Q: How does a nanobody grip a surface where greasy methionines, leucines and aromatic rings lie among acidic side chains and exposed backbone? The target is a Roadblock/LC7 domain-containing protein from Trinickia violacea.

Target: MANVDNQSEPLLTLAEYLELSLDEGGLVILARTSEQSFTVYIGDMMDSLGDMRTRGNIAAATALAILEQTSPGWNQIVVGGQTYRFMRTYAQLEEIPATVFTPI

Starting nanobody: EVQLVESGGGLVQPGGSLRLSCAASGVNFRVVLAGWFRQAPGKGREFVATHRVAFGRARTNYADSVKGRFTISRDNAGNSVYLQMNSLRAEDTAVYYCLFVVVDRDSGSGIYRYWGQGTQVTVSS

Predicted complex (target, then binder):
């Protein structure tokens, strides 16, 4: 039985960054930095925007699909048999809107 | 609301040990992360160690300067965090603050950060 790659690929991408944030002791920040891409940062739990580190860029279509498939506030998704619980919140990087995903 | 009570600081000689404790009290909260930060005179607040349980897994993270010497732990209920500090050095002298990052179930959706008042650790020969 084949998986539905389009629906699972955006959430797989998010899950990979959630895993990275757990390993680094932080949280995931997603911000549109061009027409074609969002930048992914890892922020820290003390001040998510104060000492964030660039960890990747993803296609805008993938990032928008992540936002479409998650909700503001509490989220729970299952990816590869692993349950991921997180809080999705809004932040602003100076003048750029950002979405924050905090593993919980 | 959440209240934090820190203890365990004091004066110790180089090479000595101390154990810091921080207890969180309150209702209707769940701890996402507990940790320790420190601030030496004239410096900014510096990360020391964190303990997080997410996705059914526990993770600890340490500043490079304390790896192998400090150990963070939490009790089973998760409302207390500890920092075992071994092989203490003069550069460990600082006010140590605990941090709890919590989710308040009664407010619906929010992540809140609470800091302790600090406990002084002084390492002096």

A: It has to cover nonpolar surface while leaving polar groups with partners or water. Every structure here, and every gain, loss or tie, is a computed estimate rather than a measurement. Numbering runs sequentially along each chain, without an antibody scheme.

Q: What does F55L+R113Q do to the binder?

A: In CDR2, F55 lies against target L18, L22, Y84 and P103; in CDR3, R113 hydrogen-bonds to the backbone of target M45 and M46. The variant ranks lower. No reliable pose emerges, and neither mutation can be blamed alone.

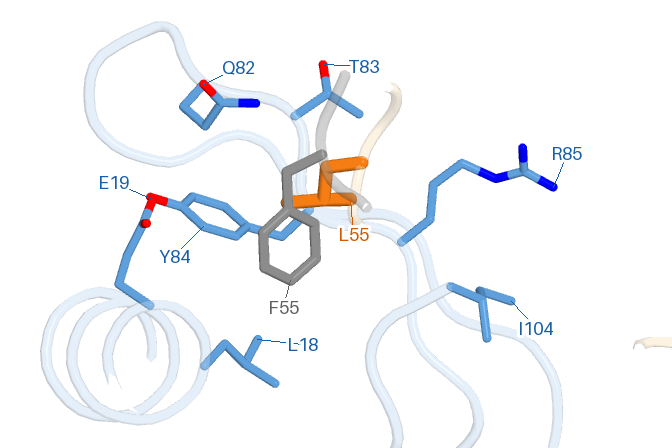
F55L overlaid on the earlier pose near target L18 and Y84, with the old side chain gray, the new orange and target residues blue. Throughout, dashed lines are the polar contacts of just the one model drawn; the discussion ignores those that don't recur across predictions.

Q: And G108W+I111P, in CDR3?

A: G108 grazes target W74, while I111 contacts M87 and T102. Predicted binding is stronger, making this the baseline. W108 covers target G73 and M87, and P111 meets L27. Added burial and a stiffer loop may both contribute.

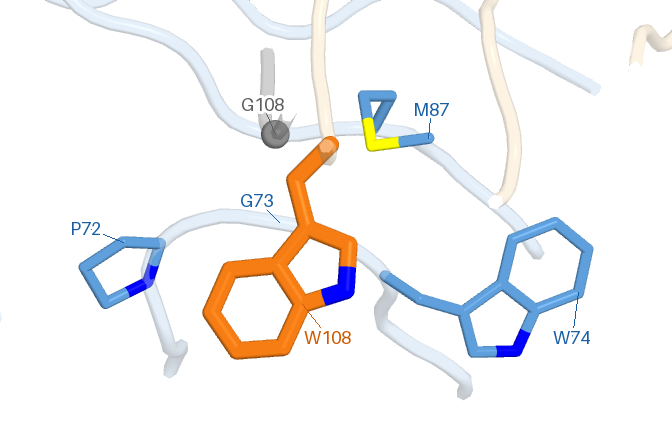
G108W near target G73, W74 and M87, with the old binder overlaid on the new pose.

Q: What about R52S, in CDR2?

A: R52 hydrogen-bonds to the backbone of target S21 and G26 and touches L22 and P103. The calculation strongly disfavors serine and cannot settle on a pose. Serine is probably too short to replace those contacts.

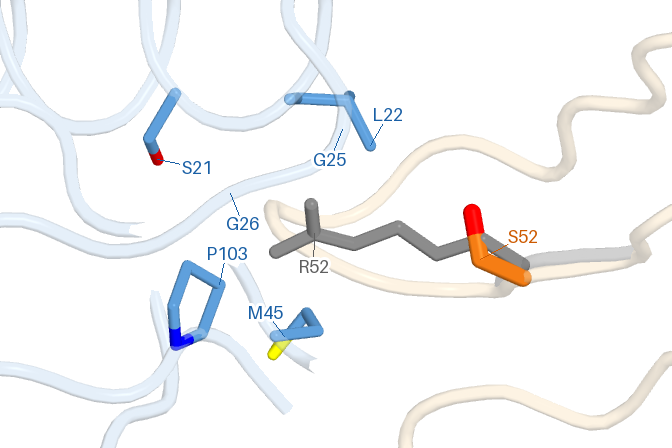
R52S overlaid on the earlier pose near target S21, G26 and P103.

Q: How does A54Y+R113L fare?

A: A54 in CDR2 touches target P103, and R113 engages M45 through S48. The pair ranks lower. The binder docks differently, with Y54 at target E16, E19 and L20, and L113 at E9 and L12. Tyrosine may fit the original arrangement poorly.

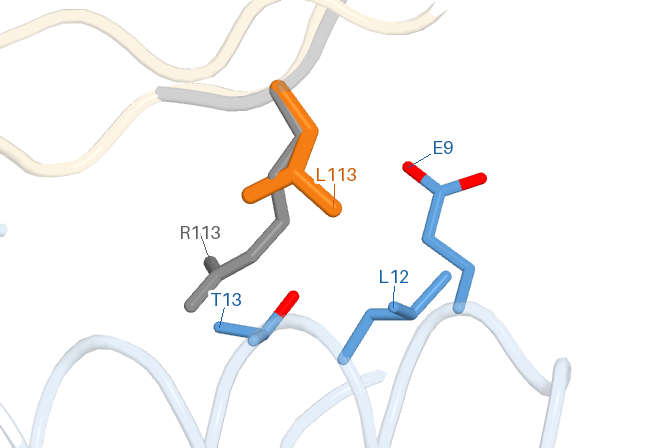
R113L near target E9 and L12, with the old binder overlaid on the new pose.

Q: And P111D?

A: P111 rests on target L27. Aspartate is predicted to weaken binding. Its placement is uncertain, but a charge plausibly suits this nonpolar neighbor poorly.

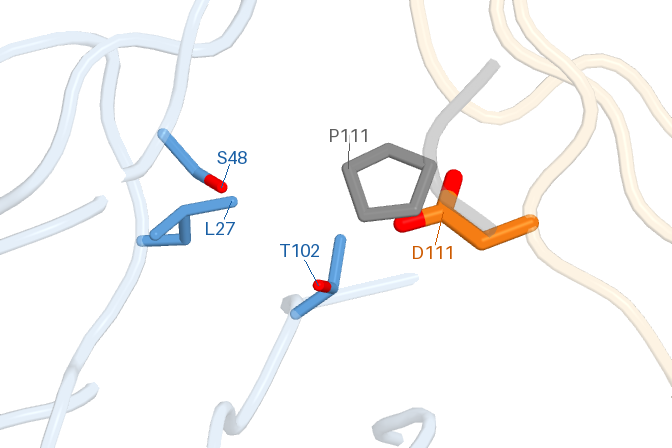
P111D near target L27, S48 and T102.

Q: What about R52V+V101A?

A: R52 bonds to target backbone, and V101 in CDR3 touches target M45. The ranking is essentially unchanged, so the baseline stays. V52 meets target E19 and A101 meets E16 in a different pose, so the tie does not show that the old contacts are dispensable.

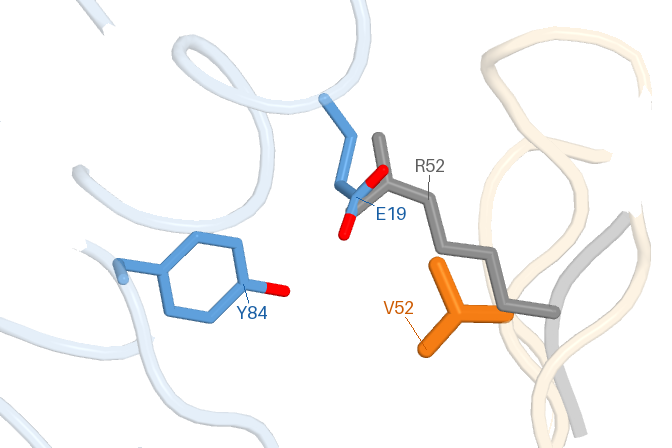
R52V near target E19 and Y84, with the old binder overlaid on the new pose.

Q: And R113L alone?

A: R113 hydrogen-bonds to target S48 and the backbone of M45 and M46. Leucine is expected to enhance affinity and joins the baseline. It lies against target M46, perhaps avoiding the cost of stripping water from a charge. This implicates A54Y, alone or in combination, in the earlier loss.

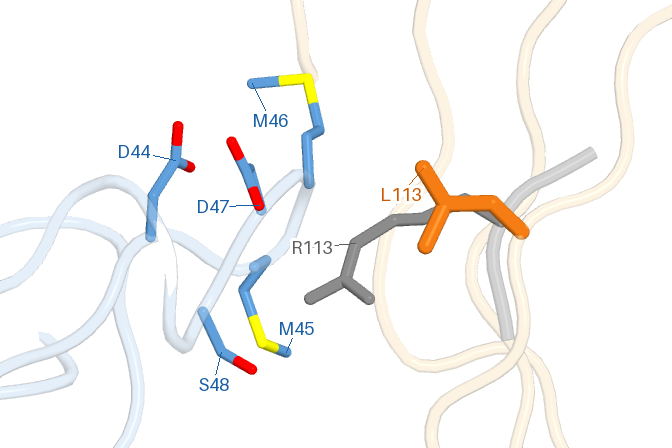
R113L near target M45, M46 and S48.

Q: What happens with R59T, in CDR2?

A: R59 touches target L22 and forms a salt bridge with D23. Predicted binding is much weaker. There is no dependable pose, possibly because threonine lacks both the reach and the charge for that pairing.

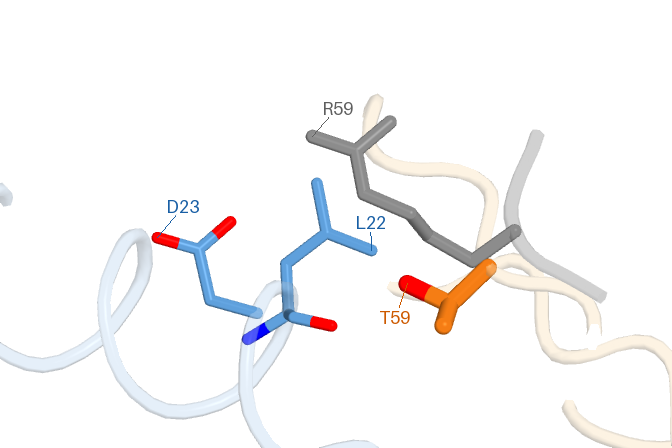
R59T overlaid on the earlier pose near target L22 and D23.

Q: And R52V+F55Y?

A: Both old residues touch target L22 and P103, and R52 bonds to the S21 and G26 backbone. The variant ranks lower. Y55 retains the ring's packing and adds a hydrogen bond to target L18, while V52 touches L22 and G25. Losing arginine's bonds may matter, though the effects are not separated.

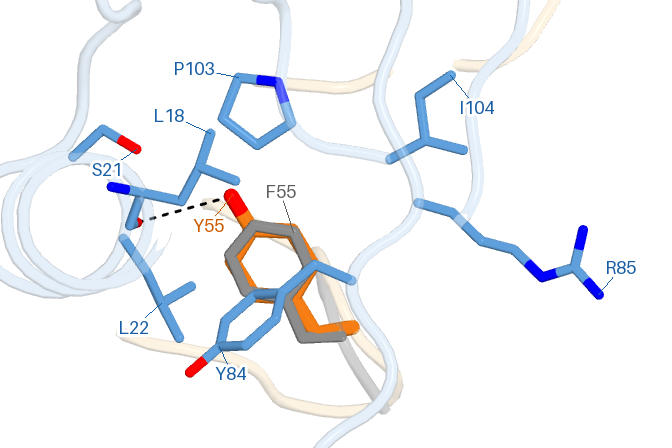
F55Y among target L18, L22, Y84 and P103.

Q: What about R57L, in CDR2?

A: R57 forms a salt bridge with target E19 and touches L22. The mutation ranks far lower. The binder adopts another pose, where L57 has no stable partner. In this baseline, the bridge may help set the orientation.

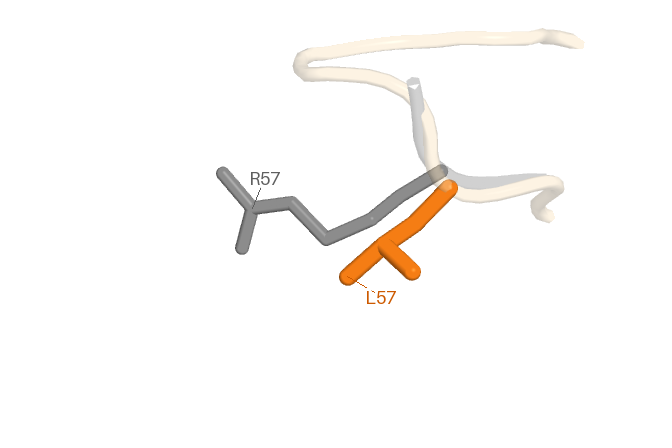
R57L, with the old binder overlaid on the new pose and no target residue close enough to draw.

Q: And R30I+S109T?

A: R30 in CDR1 contacts target I104, while S109 in CDR3 skims M87 and T89. The calculation favors the pair, and both carry forward. I30 still meets target I104, and T109 only brushes M87. Isoleucine may better match its nonpolar neighbor, but the contacts explain little.

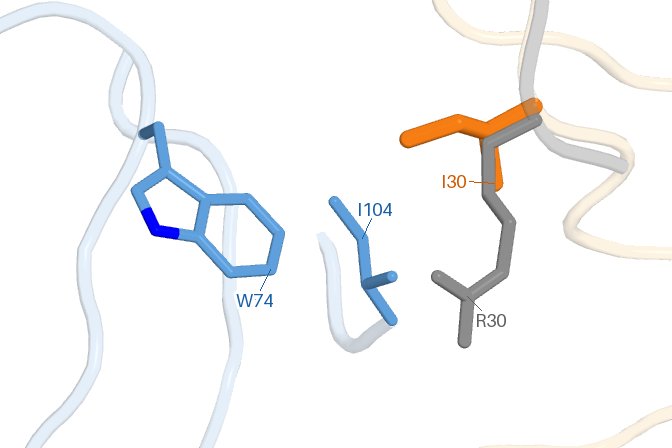
R30I near target W74 and I104.

Q: How about T109L+G110W?

A: Both old residues lightly touch target M87, and G110 also brushes T89. The variant is expected to reduce affinity, even though W110 reaches target S48, L49, A91 and V100. Binder W108 loses target W74, suggesting that the bulk disturbs existing packing.

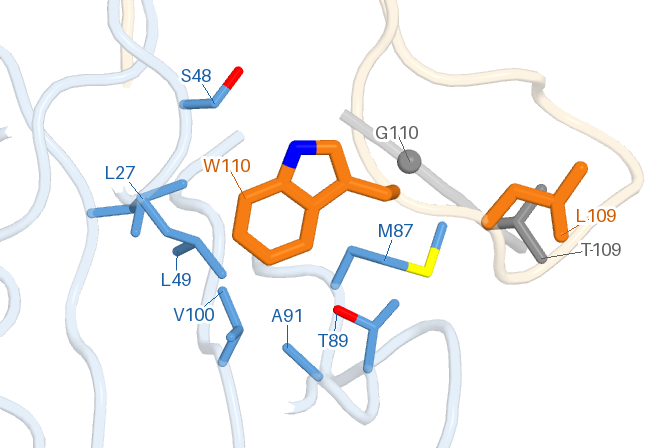
T109L+G110W near target S48, L49, T89 and V100.

Q: What does R57L do on the present baseline?

A: R57 still pairs with target E19 and touches L22. Here leucine ranks higher and is kept. L57 has no lasting contact, but the pose shifts: binder I30 moves from target I104 to W74, and binder L33 and T50 gain target M46. The reversal suggests that R30I+S109T makes another fit accessible.

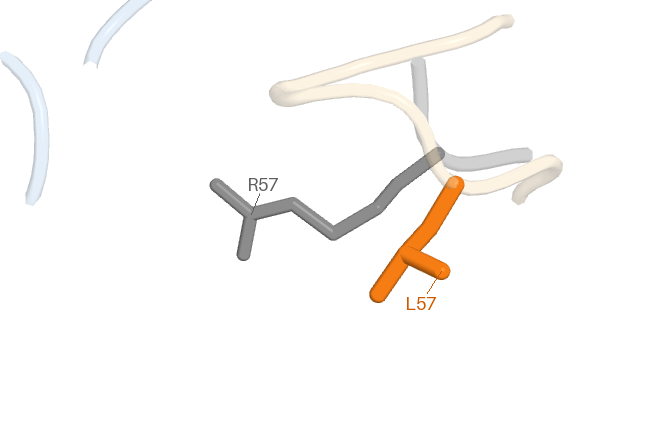
R57L, with the old binder superposed on the new pose and no target residue within drawing range.

Q: And I30S+P111I?

A: I30 sits against target W74, and P111 against L27 and L49. Predicted binding is far weaker. The binder reorients, leaving S30 without a steady partner and I111 at target E16 and Y17. Lost packing or a looser loop could be responsible.

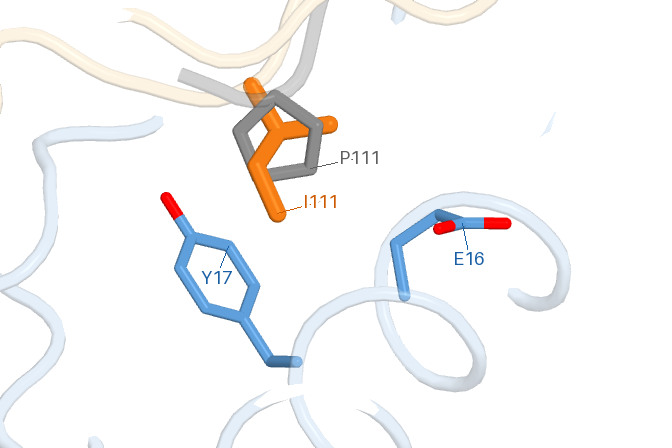
P111I near target E16 and Y17, with the old binder overlaid on the new pose.

Q: What about R105I+T109F, in CDR3?

A: R105 has no consistent contact, and T109 leans on target Y90. The calculation disfavors the pair. I105 stays unengaged and F109 still meets target Y90, so the contacts do not explain the loss.

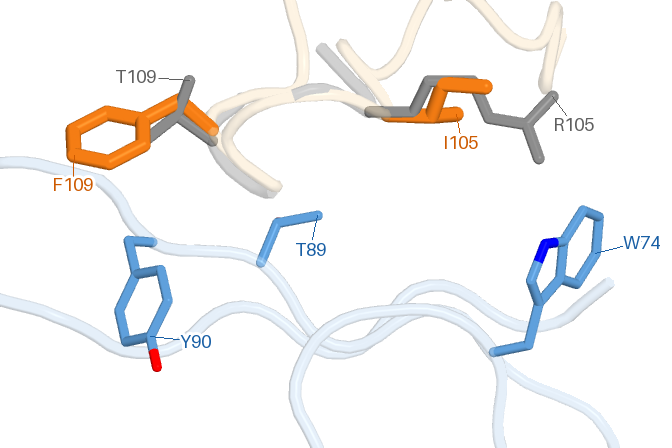
R105I+T109F with target W74, T89 and Y90.

Q: And L33I, in CDR1?

A: L33 lies across target M45 and M46. Isoleucine ranks lower. It keeps both methionines, but binder R52 loses target M45, F55 loses target L18, and G56 loses its backbone bond to target I104. Branching nearer the backbone may nudge CDR2 out of place.

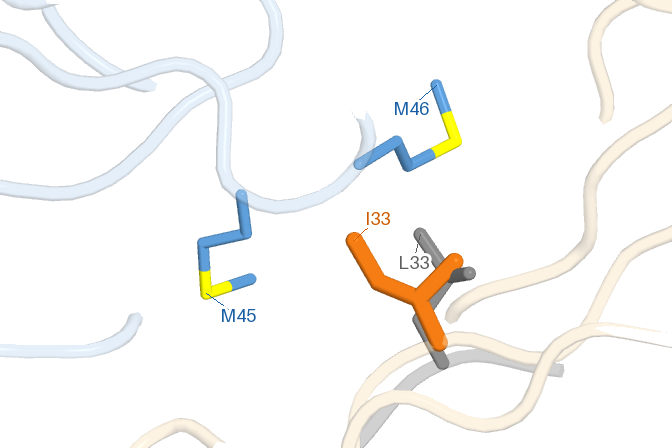
L33I beside target M45 and M46.

Q: How does A54V+W108T do?

A: A54 skims target L22, P103 and I104, while W108 covers P72, G73, W74 and M87. The pair is predicted to weaken binding greatly. V54 packs against target L22 and P103, but T108 keeps only P72 and the backbone bond to Y90. Losing the broad ring is a likely, though unisolated, cause.

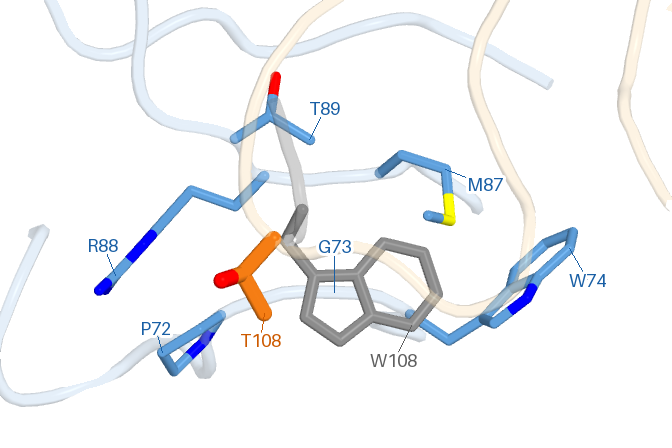
W108T near target P72, G73, W74 and M87.

Q: And L33V+T109G?

A: L33 contacts target M45 and M46, and T109 contacts Y90. This ranks far lower. V33 no longer reaches target M46, and G109 only grazes T89 and Y90, so both may be too small.

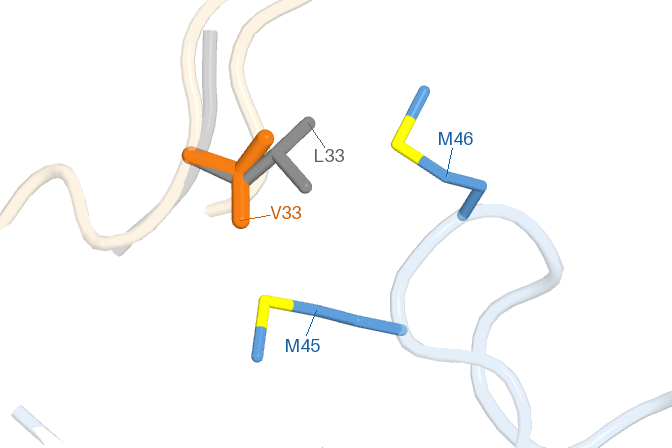
L33V beside target M45 and M46.

Q: Which design ranks highest overall?

A: The one carrying R30I+R57L+G108W+S109T+I111P+R113L. It ranks far above the start, with a confidently predicted interface.

Final nanobody: EVQLVESGGGLVQPGGSLRLSCAASGVNFIVVLAGWFRQAPGKGREFVATHRVAFGLARTNYADSVKGRFTISRDNAGNSVYLQMNSLRAEDTAVYYCLFVVVDRDSWTGPYLYWGQGTQVTVSS

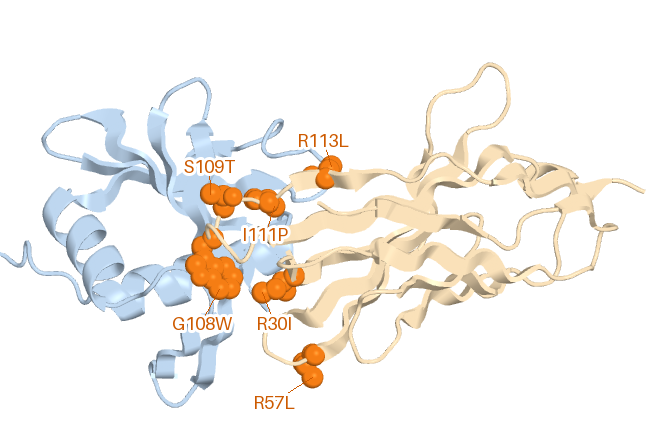
The final complex, with the target pale blue, the binder pale orange and mutated side chains as orange spheres.

Q: What does this target want from a binder?

A: The predictions favor fitted nonpolar packing supported by backbone hydrogen bonds. Binder L33, F37, T50, L99, V101 and L113 surround target M45 and M46, with leucine preferred at 33. Aromatic F55 covers the target patch of L18, L22, Y84 and P103, while W108 covers P72 through W74 and M87. Nonpolar I30 meets target W74, and compact P111 meets L27 and L49. The binder backbone bonds to target I104 through positions 55 and 56, and to Y90 through 108 and 110.

They also favor keeping long, charged R52 and R59, although R59 has no steady contact in the final model. They disfavor aspartate at 111 and variants that shrink 33 or 108 or add bulk at 109 and 110, though that size evidence comes from paired mutations. Leucine at 57 is favored only once R30I+S109T is present, so a mutation's predicted value can depend on the rest of the binder.